A tryptophan in a short helix marks this site on the DUF2171 domain-containing protein, which also takes in a nearby strand and the N-terminal loop. The binder is a nanobody (VHH), numbered sequentially along its chain rather than by an antibody scheme. Every structure and binding outcome here is computed, and none is measured.

Target: MAQAVQSSQIKEHMDVISSDGKKVGAVDHMEGASDIKLTRKDAPDGKHHLIPMAWVDHVDQKVHLNKAANDVTQQWRAA

Starting design: QVQLQESGGGLVQPGGSLRLSCAASGTDLSKSGSGWYRQAPGKERELVASIASRGTTFYAESVEGRFTISRDNVKNTLYLQMNSLKPEDTAMYYCRDEGTSSWGQGTQVTVSS

At the start, binder L47, S50, F58 and E98 cover target M53, A54 and W55. CDR2 also reaches target V5 and D57, and CDR3 reaches target Q75.

The first step is T56H+T57F in CDR2. Binder T56 rests on target V5 and hydrogen-bonds to the target's D57 backbone, while binder T57 pairs backbones with V5. Scoring T56H+T57F suggests roughly unchanged binding, so the starting design stays the running best. Both new residues contact target A2 and Q3, perhaps offsetting the lost bond to D57.

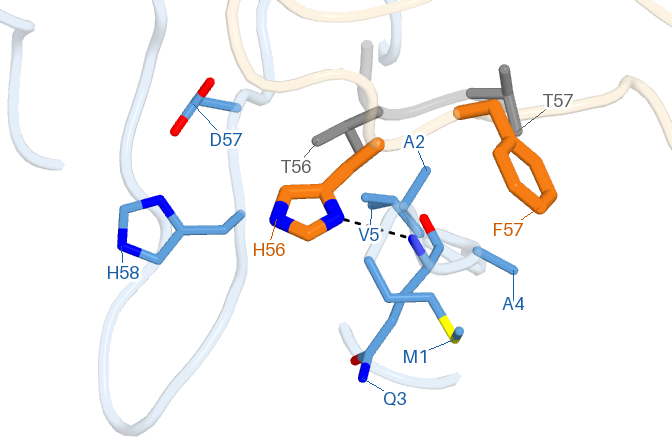
T56H+T57F beside target A2 to V5 and D57, with old side chains gray, new ones orange and target residues blue. Dashes in these pictures mark polar contacts in a single prediction; the text goes by what most predictions agree on, which may be fewer bonds.

R96F replaces a CDR3 arginine that has no lasting target contact. Versus the running best, it is predicted to bind far worse. The phenylalanine makes no lasting contact either, but binder E98 loses its packing against target A54, so the arginine may help shape CDR3.

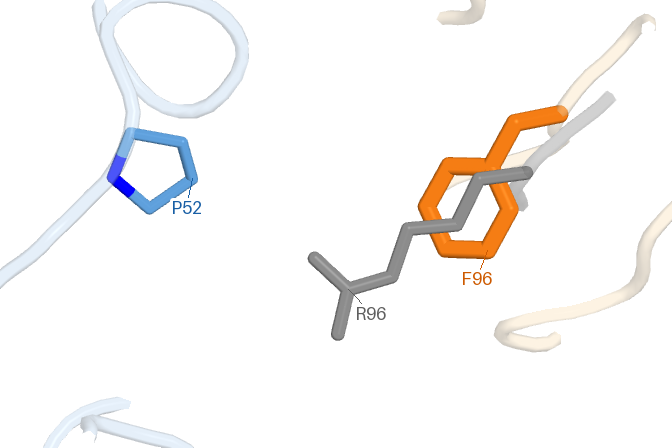
R96F with target P52.

S32Y+G55Y puts tyrosines in CDR1 and CDR2, where the old residues graze target N66 and A2, respectively. In terms of predicted binding, the pair is a large setback. Binder Y32 gains a backbone hydrogen bond to target N66, and binder E64 bonds to target Q6. These contacts do not explain the loss.

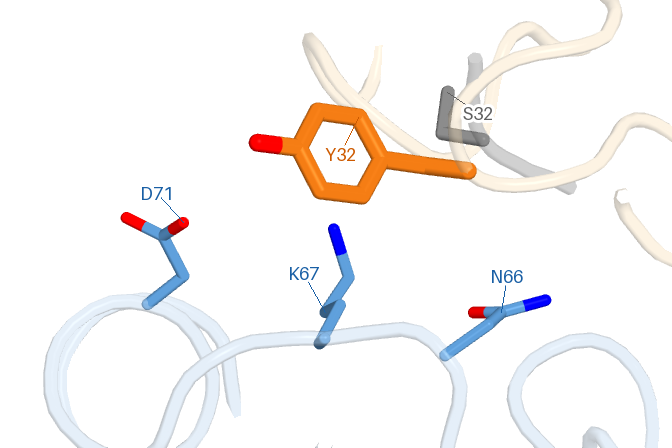
S32Y with target N66, K67 and D71.

S101L replaces a CDR3 serine that hydrogen-bonds to target Q75. Scoring S101L suggests better predicted binding, and it becomes the running best. The leucine lies against Q75, while binder R54 stops packing against target D57 but keeps their salt bridge. Covering the glutamine's nonpolar stem may be worth more than a hydrogen bond that water can also supply.

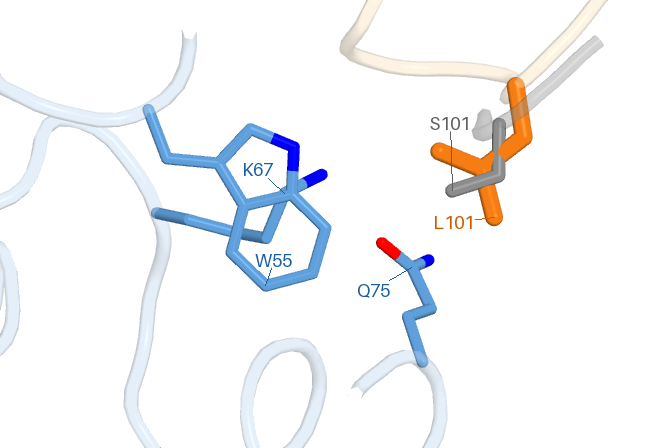
S101L with target W55, K67 and Q75.

R54F+F58W alters CDR2. Binder R54 has that salt bridge and a hydrogen bond to target H58, and binder F58 sits against target V5, S34 and M53. Versus the running best, the variant is expected to bind much worse. It cannot be placed reliably on the target. The lost charge, the larger ring or both could be responsible.

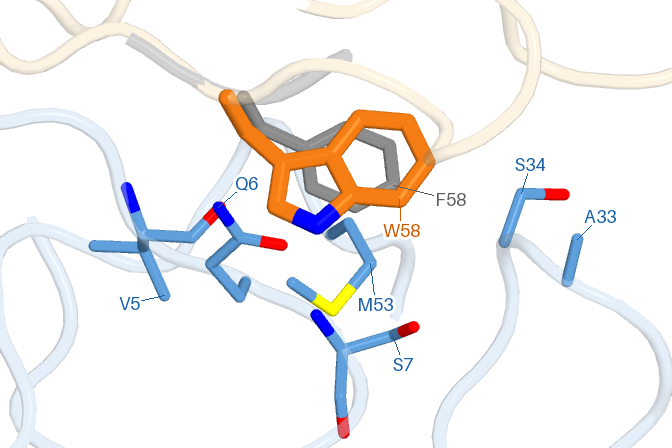
F58W with target V5, S34 and M53.

S53H+R54N changes the same arginine along with a serine that brushes target D57 and N66. In terms of modelled binding, the pair falls far behind the running best. The histidine stays peripheral, and the asparagine hardly reaches D57. Losing the salt bridge is a likely cause, though the substitutions are not tested separately.

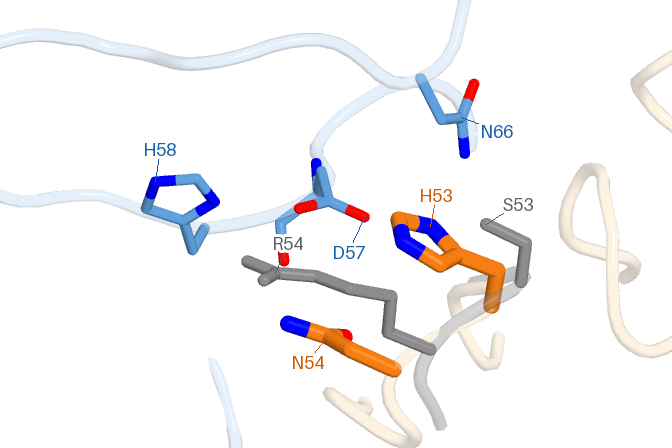
S53H+R54N with target D57, H58 and N66.

G33S+F58H changes a CDR1 glycine that skims target N66, and the ring lying on target V5, S34 and M53. Scoring it predicts much poorer binding. No dependable pose emerges. Histidine may be too polar for this patch, or serine may crowd the glycine's space.

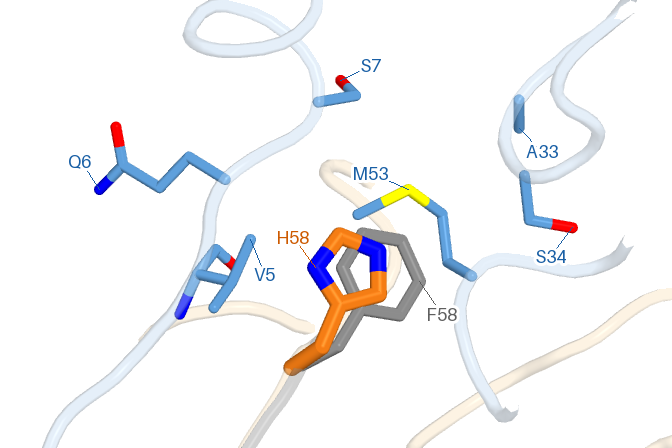
F58H, laid onto the earlier design's pose, with target V5, S34 and M53.

G99A+L101I is in CDR3, where the glycine lightly touches target K67 and Q75 and the leucine rests on Q75. Versus the running best, the pair is predicted to bind better, and both substitutions are carried forward. Binder A99 makes a backbone hydrogen bond to Q75, and binder I101 packs against target W55 as well as Q75. Alanine may steady the loop and isoleucine's branching may suit the tryptophan, but neither can be credited alone.

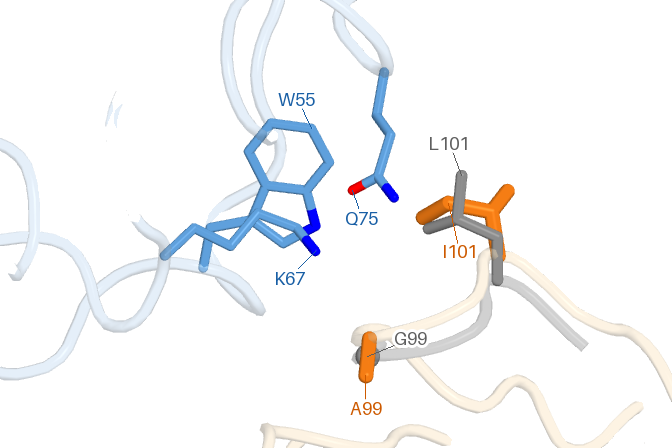
G99A+L101I with target W55, K67 and Q75.

T56N replaces a threonine that now nestles among target Q3, A4, V5 and D57 and bonds to the D57 backbone. In terms of predicted binding, it is a long step backward. Its placement is uncertain. Asparagine can hydrogen-bond too, but probably cannot match the fit of threonine's methyl and hydroxyl.

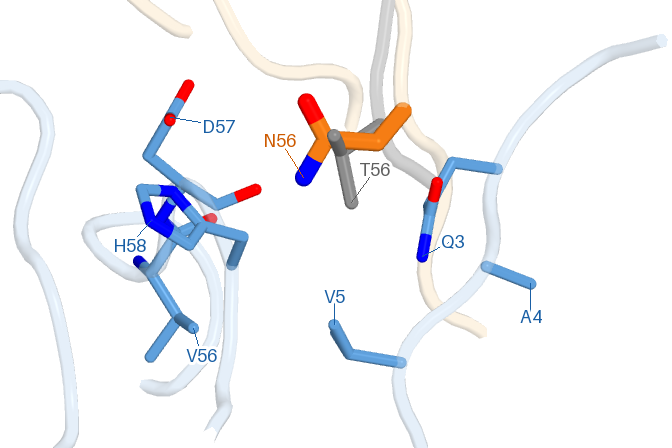
T56N, laid onto the earlier design's pose, with target Q3, A4, V5 and D57.

A52S+S53A changes marginal CDR2 contacts: the alanine grazes target V56, D57 and N66, and the serine only N66. Scoring the pair suggests essentially unchanged binding, and it is not kept. Binder S52 remains marginal, A53 has no persistent contact, and T56 loses its packing against target A4. Small side chains seem to be tolerated here.

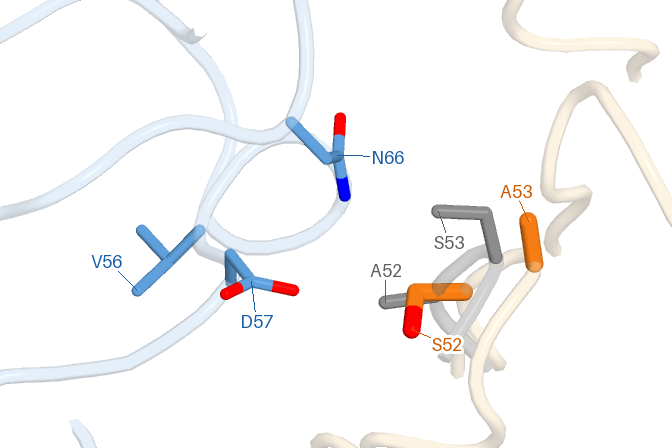
A52S+S53A with target V56, D57 and N66.

T56E returns to the threonine between the target's N-terminal loop and D57. Versus the running best, it is computed to bind far worse. There is no trustworthy pose to read contacts from, but a longer, negative side chain would plausibly be repelled by the aspartate.

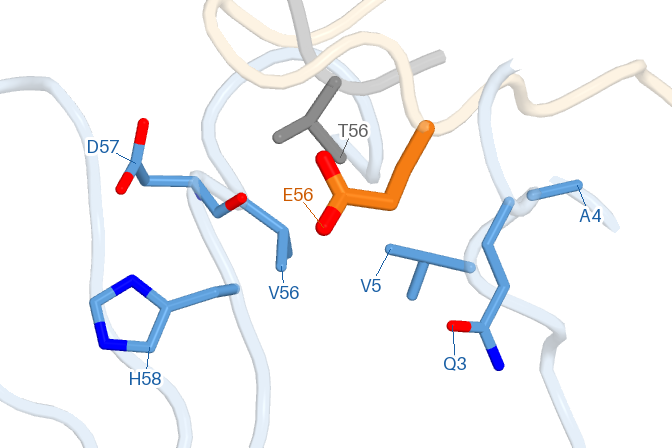
T56E with target Q3, V5, D57 and H58.

T57M changes the neighboring threonine, whose backbone pairs with those of target Q3 and V5. In terms of predicted binding, it is neither a clear gain nor a clear loss, so threonine stays. Methionine keeps the pairing and rests on target A2, while binder T56 loses its packing against target A4. The position appears to work mainly through its backbone.

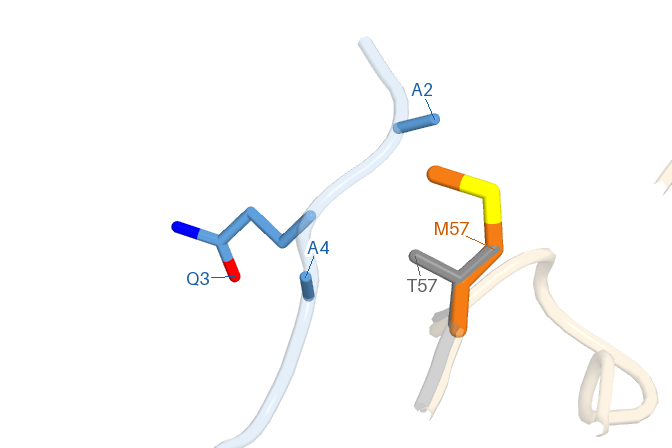
T57M with target A2, Q3 and A4.

G33R puts a long, charged side chain on the CDR1 glycine bordering target N66. Scoring G33R predicts far poorer binding. The complex cannot be modelled with confidence. Since the variant containing G33S also fares badly, there may be little room for a side chain.

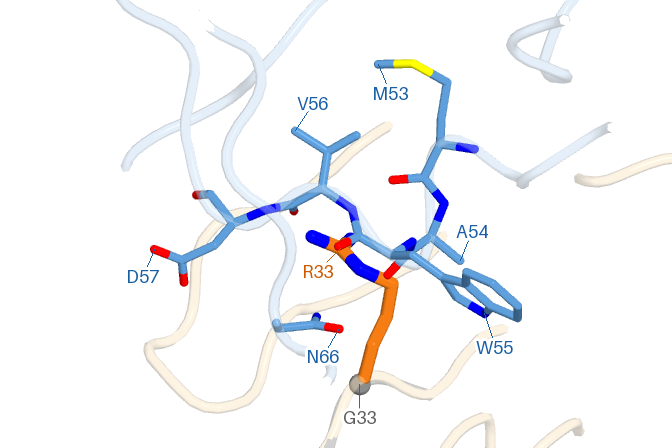
G33R, laid onto the earlier design's pose, with target M53 to D57 and N66.

S53H+F58S changes the serine near target N66 and the phenylalanine covering target V5, S34 and M53. Versus the running best, the pair is expected to bind much worse. No reliable pose results. Serine would probably leave the nonpolar patch uncovered, although S53H, also present in an earlier losing pair, may contribute.

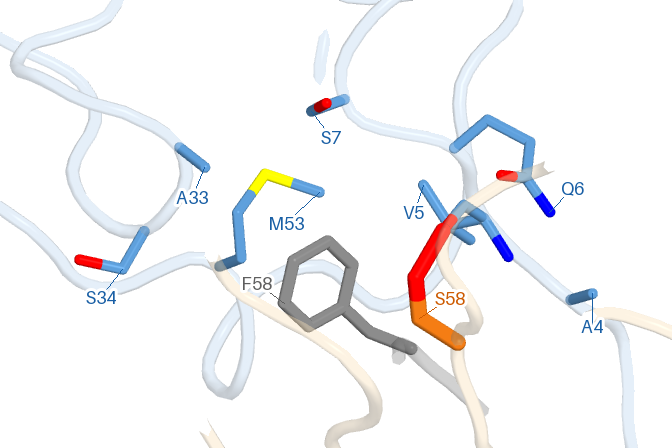
F58S with target V5, S34 and M53.

A52L+T57L places leucines at the alanine skirting target V56, D57 and N66 and at the threonine paired with target Q3 and V5. In terms of modelled binding, this is a major loss. The binder's position is unresolved. Because binder position 57 accepts methionine and, in a pair, phenylalanine, crowding at 52 is the likelier cause.

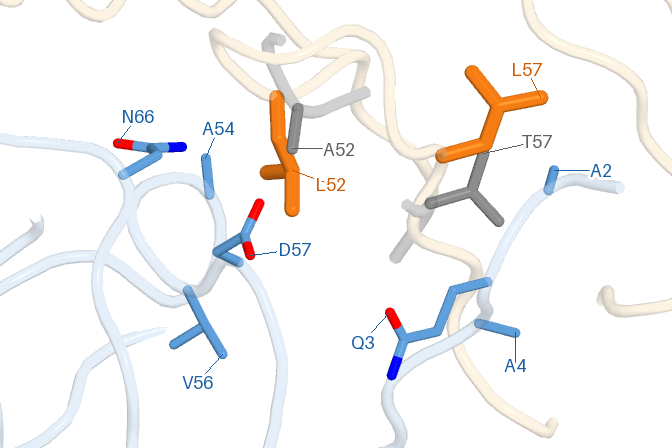
A52L+T57L with target Q3, V56, D57 and N66.

E98I replaces the CDR3 glutamate that lies against target A54 and W55, hydrogen-bonds to W55 and makes a backbone hydrogen bond to target K67. Scoring E98I predicts much weaker binding. It yields no convincing pose. Isoleucine's side chain cannot accept a hydrogen bond from the tryptophan, and its branching may distort the loop.

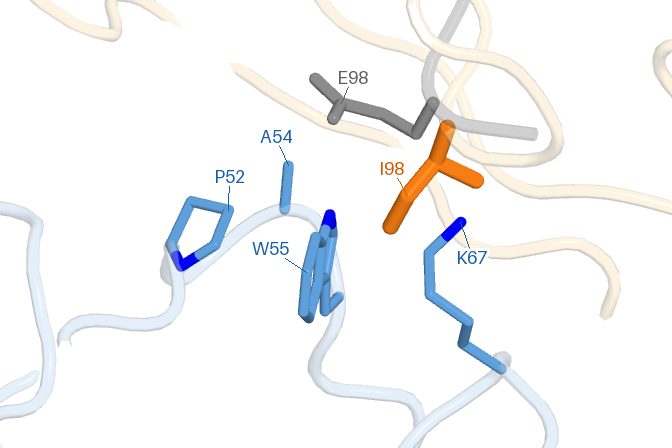
E98I with target P52, A54, W55 and K67.

S53A alone removes the hydroxyl from the serine grazing target N66. Versus the running best, it is predicted to bind about equally well and is not adopted. The alanine has no lasting contact, and binder T56 again loses its packing against target A4. The hydroxyl seems dispensable.

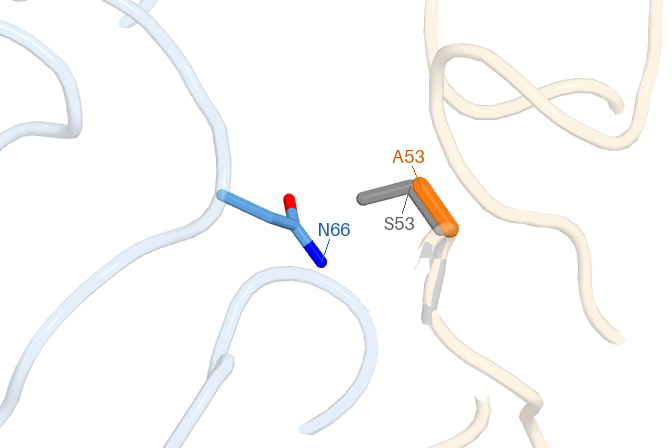
S53A with target N66.

The best design overall is the start with G99A+S101I, reached by way of S101L: QVQLQESGGGLVQPGGSLRLSCAASGTDLSKSGSGWYRQAPGKERELVASIASRGTTFYAESVEGRFTISRDNVKNTLYLQMNSLKPEDTAMYYCRDEATISWGQGTQVTVSS

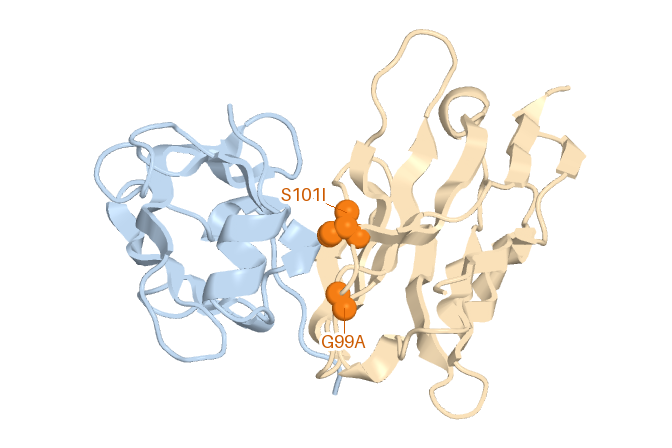
The final complex, with the target pale blue, the binder pale orange and the side chains that differ from the start as orange spheres.

The predictions favor a binder that meets target W55 with both a hydrogen bond and nonpolar packing. In CDR3, that means glutamate at 98 and an aliphatic residue at 101, with isoleucine alongside alanine at 99 faring best. In CDR2, they favor arginine at 54 for target D57, threonine at 56 against the N-terminal loop, and phenylalanine at 58 over target V5 and M53, although 54 and 58 are only changed in pairs. Binder L47 and S50 also pack against the target helix but are untested.

Binder position 57 tolerates other side chains where its backbone pairing survives, while 52 and 53 are best kept small. The predictions argue against asparagine or glutamate at binder position 56, and against replacing binder G33 or R96, even though those residues make little or no contact with the target.